# Side-chain replacements in a minibinder against NapD

## The starting design

The starting design was an 86-residue minibinder directed at the chaperone NapD from *Rhodoferax* sp. All structures and binding effects described here were computed, not measured.

Target sequence: MNISSAIVYAKPLHEARLLRQLKELPGVEIHANTDDGRLIVTLECDNDVQAVDLYKTIEHLPGALSVAMIFQQTEPNPEQELTPCK

Starting binder sequence: SVDYRLVIAEDLLARGKAFMDKWLRRNAGKSDARKKEVLDEAAQRLQMLLRIVGVSEGEEREIIRRFLEHNRGVKGAEEVRKKFLN

In silico complex, binder last:
């Protein structure tokens, strides 16, 4: 299981669209929304490969200007390693 | 006007809190020793990033104090606090 926290920076005027898009992604949880288009999120995936795929998906969302990820931790969970990111 | 280093420091704190909230929720069944280890590692990462940002020693200590206070429910958190705050 891979857990990380990130800031997603919204393009101007795309904040509400980005928020809706993030809410639809499995494994993404929104923890804070600042007035200036910064969203604090956590990403949870079953393994590191799925975590990279989720990060890339967020980075390519139409309303996303950029994504910065920190506080990444991988906790071994072999029984769930083959499942998709939630 | 606004000191961008303090804005970045607050963002780092928020990301660290979000990471720990998510990790502890998804790993509630892990040992107290493992939970303490993850808290210690997150505090080390936060301290390193704050030093890279270049906030004052007082600002660094206050951010770390707030992070550890947020996580005071982790068994052994007081030992982690003493390690970072003396």
């Amino acid at each position: 299981m891979n857990i990380s926290s990130a800031i997603v920076y919204a393009k101007p005027l795309h904040e509400a669209r980005l928020l809706r898009q993030l809410k639809e992604l499995p494994g993404v949880e929104i923890h804070a929304n600042t007035d200036d288009g910064r969203l604090i999120v956590t990403l949870e995936c079953d393994n590191d490969v799925q975590a990279v795929d989720l990060y890339k998906t967020i980075e390519h969302l139409p309303g996303a200007l950029s994504v910065a990820m920190i506080f990444q931790q991988t906790e071994p969970n072999p029984e769930q390693e083959l499942t998709p990111c939630k | 006007s606004v000191d961008y280093r303090l804005v970045i420091a607050e963002d780092l704190l928020a990301r660290g809190k979000a990471f720990m909230d998510k990790w502890l929720r998804r790993n509630a069944g892990k040992s107290d020793a493992r939970k303490k280890e993850v808290l210690d590692e997150a505090a080390q990462r936060l301290q390193m990033l704050l030093r890279i940002v270049g906030v004052s020693e007082g600002e660094e200590r206050e951010i770390i104090r707030r992070f550890l206070e947020h996580n005071r429910g982790v068994k052994g958190a007081e030992e982690v606090r003493k390690k970072f705050l003396n």

Helix 1 of the binder lay across the target's strands. Binder Ala14, Arg15, Ala18, Phe19 and Trp23 covered a surface that included target Ile3, Ile7, His31, Ile40, Ile70 and Phe71, while helix 2 brought Arg45, Leu46 and Leu49 against the last two. Salt bridges ringed this center, joining binder Asp11 to target Arg38, binder Lys22, Arg25 and Arg26 to the target's Glu29/Glu44 patch, and binder Lys30 and Arg34 to target Glu75.

Each round made replacements in the binder and compared the variant with the working design, the best found up to that point.

## Helix 1 and its flanking positions

In round 1, Arg26→Lys + Glu41→Leu gave an interface predicted to bind far worse. Arg26 had rested against target Met1 and Ile3 and paired with target Glu44, whereas Glu41 only grazed target Gln73. Lysine keeps the charge but lacks arginine's broad, flat tip. The variant could not be placed reliably on the target, so its contacts were unknown.

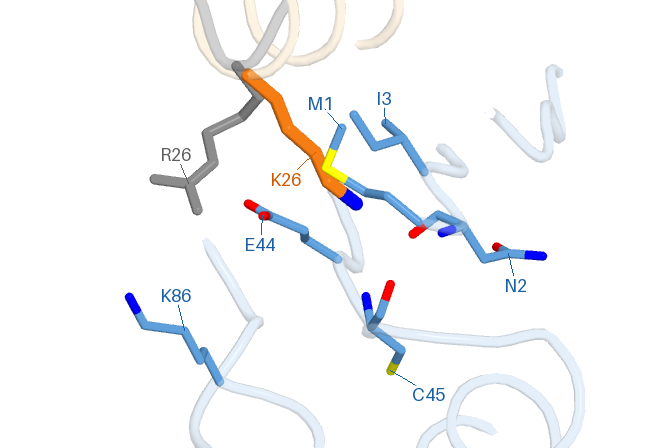
Arg26→Lys near target Met1, Ile3 and Glu44, overlaid on the earlier pose, with the old side chain gray, the new one orange and target residues blue. Each close-up shows one of several predicted models, with close polar atoms joined by dashes; the text goes by what most predictions agree on, which may be fewer bonds.

Round 2 modeled Trp23→Tyr + Arg26→Lys, which appeared to impair binding. Trp23 of helix 1 had covered target Ile3 and Gln73, so both changes trimmed side chains that shared Ile3. No dependable pose emerged to show whether that mattered.

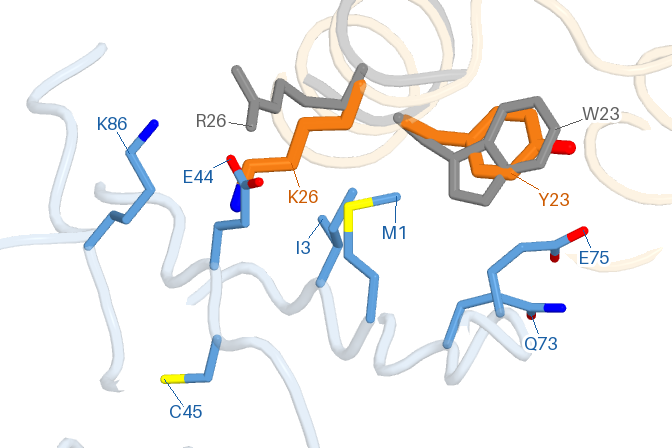
Trp23→Tyr + Arg26→Lys overlaid on the earlier pose, near target Ile3, Glu44 and Gln73.

In round 3, Asp11→Gln + Trp23→Phe was predicted to be unfavorable for binding. Glutamine removed the charge that paired with target Arg38, and phenylalanine offered a smaller ring with no hydrogen-bond donor. Either could have contributed, but the binder's position was uncertain.

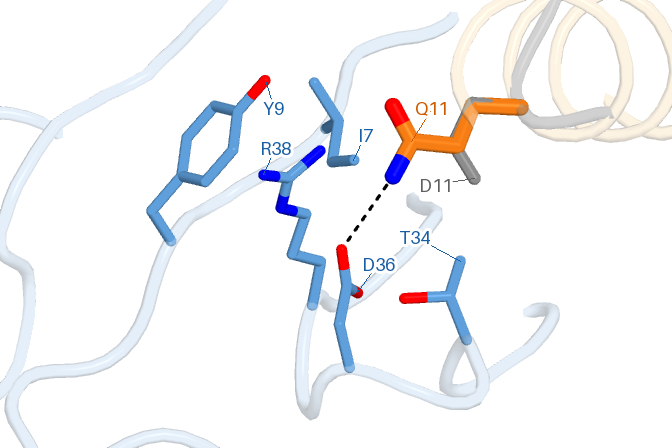
Asp11→Gln beside target Ile7 and Arg38.

With Ile8→Pro + Glu41→Leu in round 4, predicted binding weakened sharply and no clear pose remained. Ile8 had made no lasting target contact and Glu41, in helix 2, very little. Proline lacks the backbone NH that a helix needs, so distortion of helix 1 was a plausible cause.

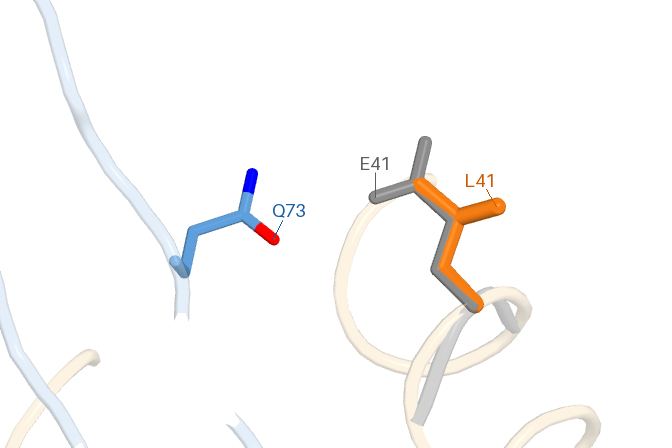
Glu41→Leu overlaid on the earlier pose, near target Gln73.

The Gly16→Met + Lys30→Arg variant of round 5 performed far worse in the prediction than the working design. Gly16 of helix 1 had just reached target Phe71, and Lys30, in the loop, had paired with target Glu75. The complex was unresolved, but methionine may have lacked room where glycine sat.

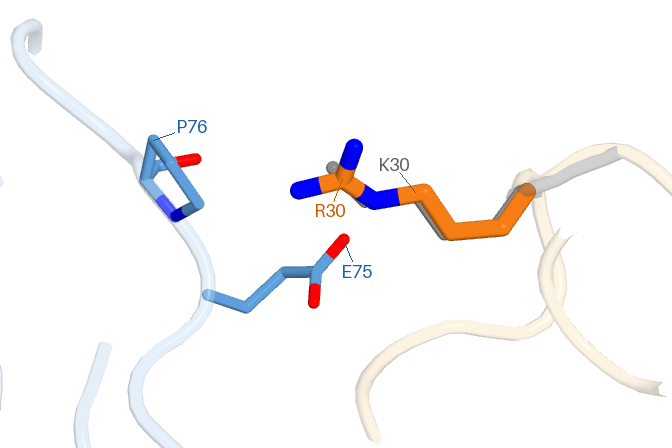
Lys30→Arg overlaid on the earlier pose, beside target Glu75 and Pro76.

## Facing target His31 and the acidic patches

In round 6, Ala18→His + Lys22→Leu came out far behind the working design in predicted binding, without a settled pose. Ala18 had sat against target His31, where a ring might not fit. Leucine could offer a hydrophobic surface to target Ile3, but no polar partner for target Glu29 or Glu44, both of which Lys22 had bridged.

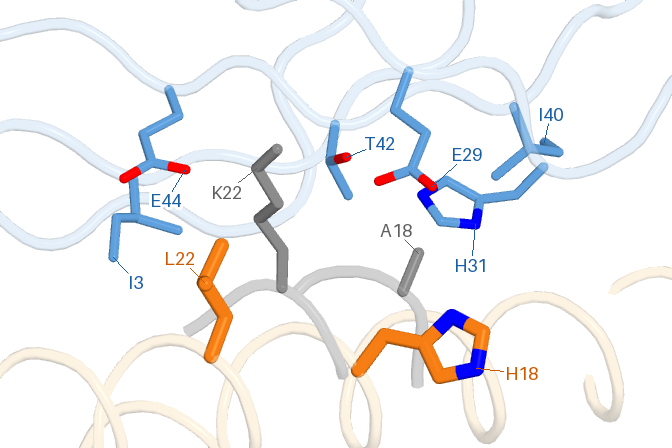
Ala18→His + Lys22→Leu among target Glu29, His31, Thr42 and Glu44.

For Arg26→Trp + Glu41→Asp, in round 7, the interface was computed to bind far worse. Tryptophan put a bulky, neutral ring where arginine had met target Glu44, and aspartate shortened a side chain that hardly reached the target. Without a trustworthy pose, the cause remained open.

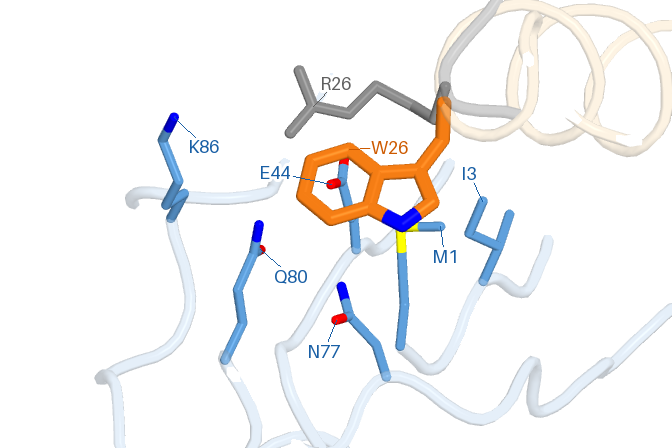
Arg26→Trp overlaid on the earlier pose, near target Met1, Ile3 and Glu44.

Round 8 modeled Ala18→Asp + Arg25→Lys, which appeared to impair binding severely and left the placement uncertain. Aspartate brought a charge to the spot against target His31, where shedding its water could be costly. Lysine kept the charge with which Arg25 had engaged target Glu29, though with shorter reach.

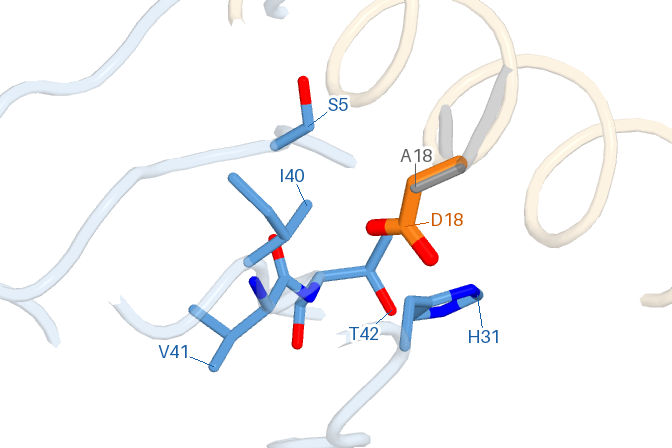
Ala18→Asp overlaid on the earlier pose, near target His31, Ile40 and Thr42.

In round 9, Leu12→Met + Lys30→Trp was predicted to be strongly unfavorable. Leu12 of helix 1 had only brushed target Ile70 and Phe71. Tryptophan could not reproduce the Lys30 salt bridge to target Glu75, but round 5 had also fared badly with that charge intact. No reliable structure was obtained to settle the matter.

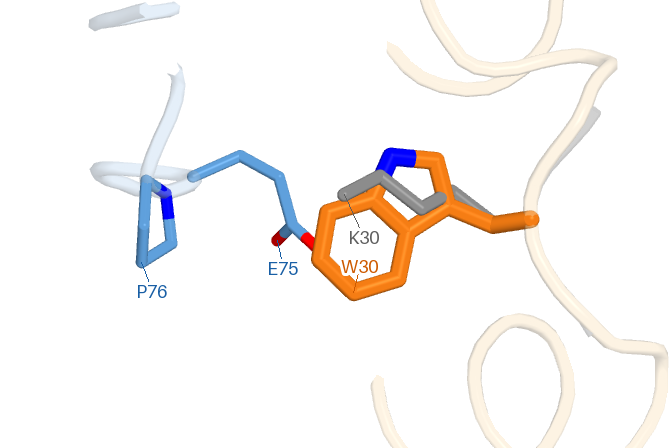
Lys30→Trp overlaid on the earlier pose, beside target Glu75 and Pro76.

With Ala18→Lys + Glu41→Asp in round 10, modeled binding fell steeply and the pose was again undefined. Basic, acidic and aromatic residues had now all fared poorly opposite target His31. This suggested that position 18 had room only for a small side chain, although each had been accompanied by a second replacement.

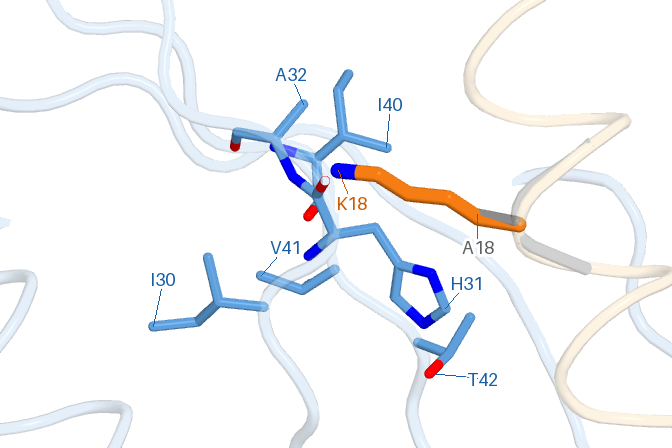
Ala18→Lys overlaid on the earlier pose, near target His31, Ile40 and Thr42.

The Arg25→Thr + Arg26→Tyr variant of round 11 was predicted to perform far worse than the working design, with no well-defined complex. It removed two positive charges facing target Glu29 and Glu44. Threonine's branched side chain also suits helices poorly, which may have added to the cost.

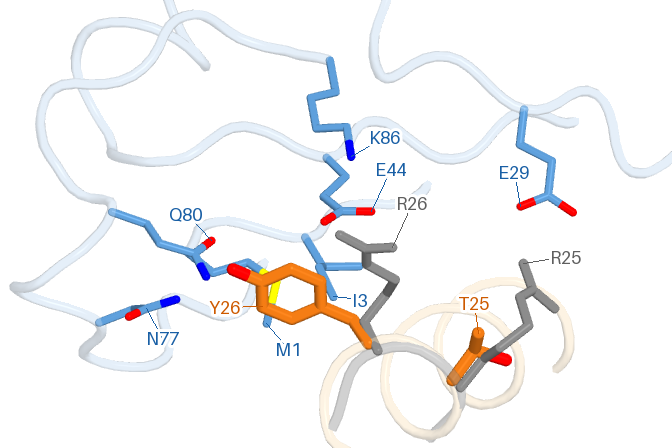
Arg25→Thr + Arg26→Tyr overlaid on the earlier pose, near target Glu29 and Glu44.

In round 12, Lys30→Arg + Arg34→Gln came out far behind in the calculation. Both original residues, one in the loop and one in helix 2, had paired with target Glu75. The variant could not be positioned with confidence, but losing one charge and reshaping the other may have loosened this edge.

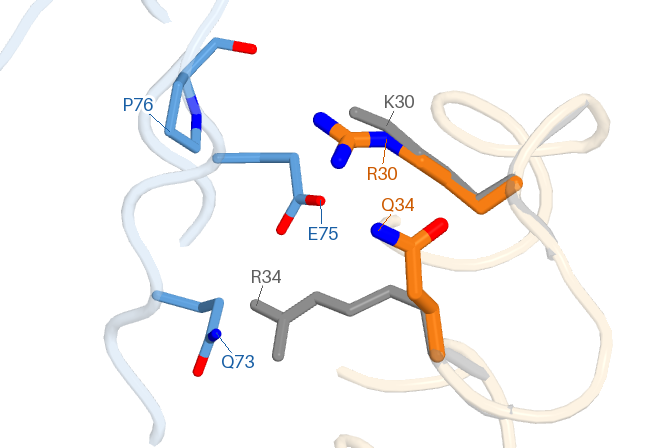
Lys30→Arg + Arg34→Gln overlaid on the earlier pose, near target Gln73, Glu75 and Pro76.

## Around target Phe71 and Gln73

For Val7→Ala + Ala42→Met, in round 13, the interface was predicted to bind better. Ala42 of helix 2 had scarcely reached target Phe71, whereas methionine lay against both it and target Gln73. Binder Leu49 also gained contact with Phe71, and binder Trp23 exchanged packing against Gln73 for a hydrogen bond. Ala7 gave up valine's marginal contact with target Arg38. A flexible, nonpolar side chain filling space beside the aromatic ring was the likeliest explanation, though it was not tested alone. Both replacements entered the working design.

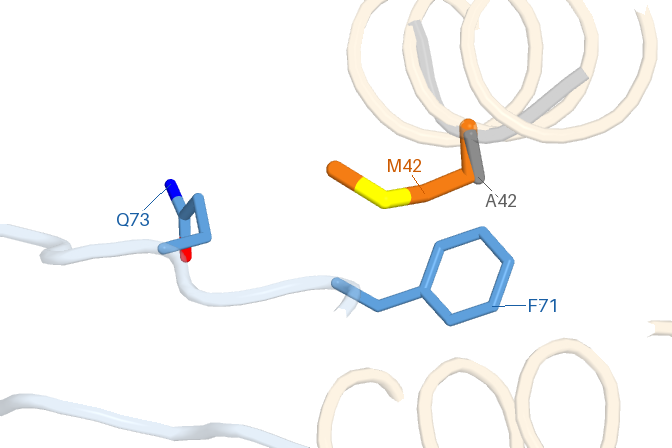
Ala42→Met beside target Phe71 and Gln73.

Round 14 modeled Trp23→Tyr + Arg26→Lys on this new background, and the pair appeared to impair binding greatly. Trp23 had now been touching target Ile3 and Glu75 and hydrogen-bonding to target Gln73, while Arg26 had retained its original partners. As in round 2, no credible pose resulted.

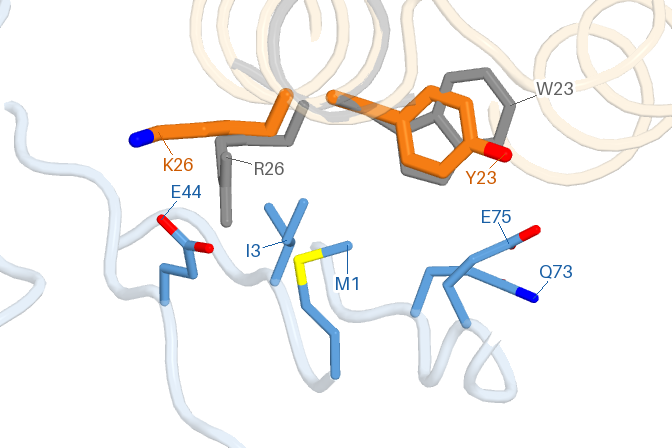
Trp23→Tyr + Arg26→Lys near target Ile3, Glu44, Gln73 and Glu75.

In round 15, Trp23→Tyr + Gln44→Glu was predicted to be unfavorable. Tyrosine hydrogen-bonded to target Glu75 but lost tryptophan's contacts with target Ile3 and Gln73. Binder Phe19 gained target Gln72, while binder Met42 and Leu49 lost target Gln73 and Phe71, respectively. Binder position 44, in helix 2, made no steady contact in either form, though its new charge could have been repelled by the target's acidic patches.

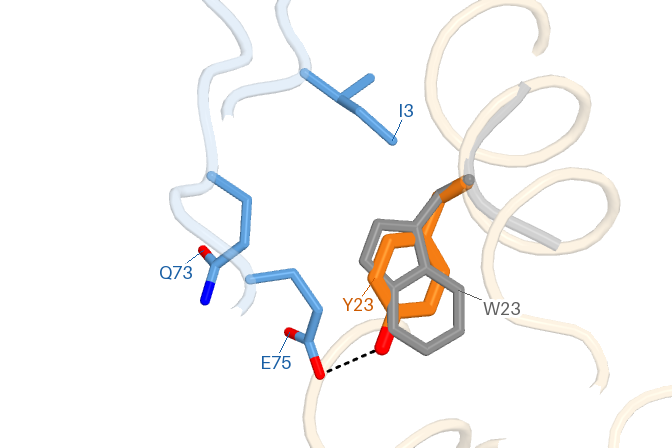
Trp23→Tyr near target Ile3, Gln73 and Glu75.

With Gly16→Met + Glu41→Leu in round 16, computed binding weakened greatly and the pose was lost. Glu41 had no regular contact in the working design. As in round 5, crowding at position 16 near target Phe71 was possible, although Leu41 had likewise appeared only in poor variants.

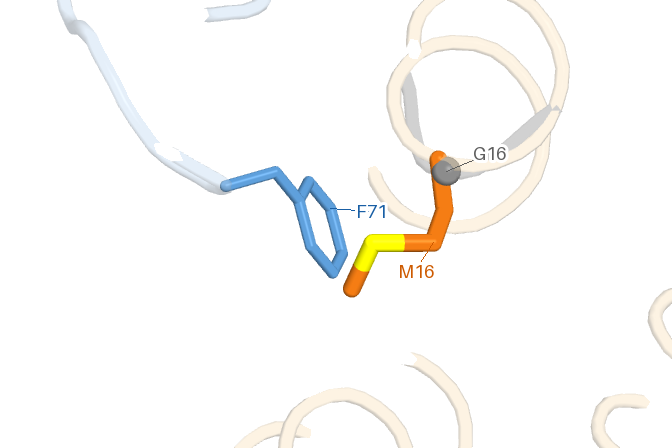
Gly16→Met overlaid on the earlier pose, beside target Phe71.

The Arg15→Ala + Trp23→Tyr variant of round 17 was predicted to perform far better than the working design, and both replacements were carried forward. Arg15 of helix 1 had stretched over target Ser5, Ala6, Ile7, Ile40, Ile70 and Phe71 and hydrogen-bonded to the backbone of target Ala68. Alanine kept only the Ile70 and Phe71 contacts and its own backbone hydrogen bond to Ser5. Binder Asp11 and Leu12 gained packing against target Arg38 and Ile70, respectively, while binder Arg45 lost a hydrogen bond to the backbone of target Gln72.

Tyr23 again engaged target Glu75, with the same shifts at binder Phe19, Met42 and Leu49 as in round 15. That similarity pointed toward Ala15, perhaps because removing a bulky charge from a hydrophobic surface let the helix seat more closely. Round 15 had also carried Gln44→Glu, however, so the credit remained uncertain.

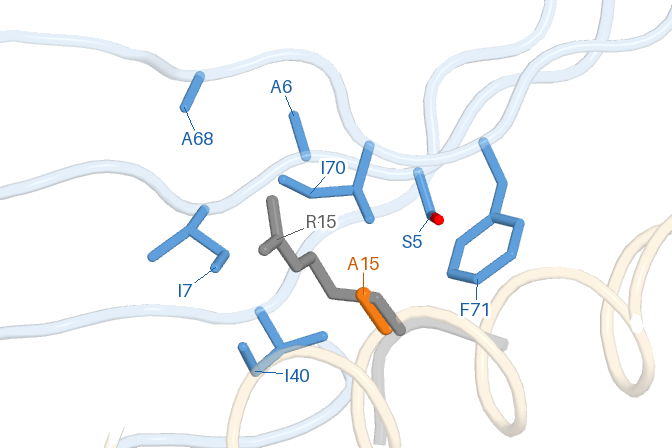
Arg15→Ala among target Ser5, Ile7, Ile40, Ala68, Ile70 and Phe71.

## The margins at target Glu44 and Arg38

In round 18, Lys22→Gln + Arg26→Tyr came out about level with the working design in predicted binding and was not adopted. Glutamine exchanged lysine's two salt bridges for hydrogen bonds to target Glu29 and Thr42, and touched target His31 in place of Ile3 and Glu44. Tyrosine kept arginine's packing against target Met1, Ile3 and Glu44 without the charge. These salt bridges thus seemed replaceable on this background, where binder Arg25 remained, unlike in round 11.

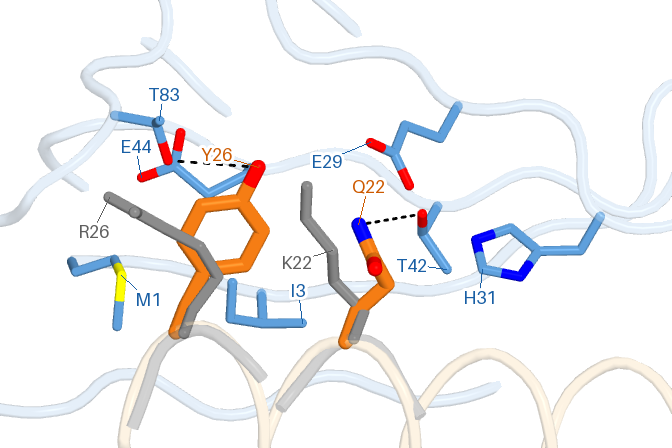
Lys22→Gln + Arg26→Tyr near target Met1, Ile3, Glu29, His31, Thr42 and Glu44.

For Asp11→Glu + Leu49→Trp, in round 19, the interface was predicted to bind worse. Glutamate preserved the salt bridge to target Arg38 but lost contact with target Ile7. In helix 2, Leu49 had only skimmed target Ile70 and Phe71, whereas tryptophan lay against Ile70 and hydrogen-bonded to its backbone. Those added contacts did not explain the decline; a poorer fit of either larger side chain might have.

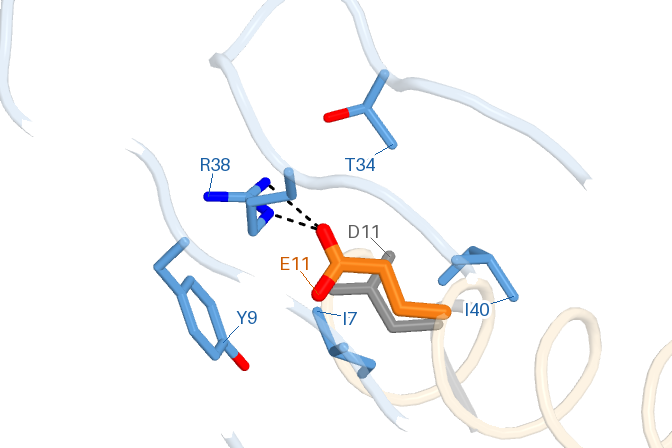
Asp11→Glu beside target Ile7 and Arg38.

## The final design

The best design was that of round 17, carrying Val7→Ala + Arg15→Ala + Trp23→Tyr + Ala42→Met. It was predicted to bind far better than the starting design, with a confidently modeled interface.

Final binder sequence: SVDYRLAIAEDLLAAGKAFMDKYLRRNAGKSDARKKEVLDEMAQRLQMLLRIVGVSEGEEREIIRRFLEHNRGVKGAEEVRKKFLN

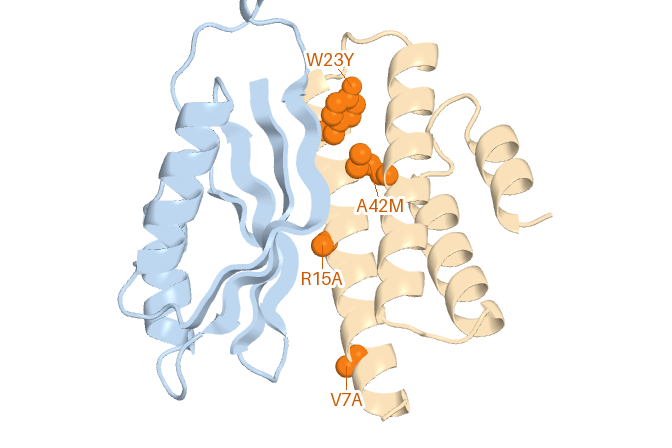
The final complex, with the target pale blue, the binder pale orange and side chains that differ from the start shown as orange spheres.

## What NapD wants from a binder

The predictions favored a helix with small side chains against the target's strands: alanine at binder positions 14, 15 and 18, and glycine at 16. Binder Phe19, never varied, spanned target Ile3 to Phe71, while Leu12 covered target Ile70. From helix 2, Met42, Arg45 and Leu46 surrounded target Phe71, with a long nonpolar side chain apparently preferred at 42.

At the edges, the favored design kept a short acid at binder position 11 for target Arg38, Arg25 for target Glu29, and Lys30 and Arg34 for target Glu75, which also accepted a hydrogen bond from binder Tyr23. That tyrosine was part of a predicted gain only alongside Ala15. Binder positions 22 and 26 accepted either lysine with arginine or glutamine with tyrosine.

The predictions argued against larger residues at binder positions 16 and 18, proline in helix 1, and assuming that lysine and arginine are interchangeable. Every variant altered at position 41 also fared poorly, for reasons the contacts did not reveal. Because all replacements were made in pairs, these preferences for individual positions remain inferences.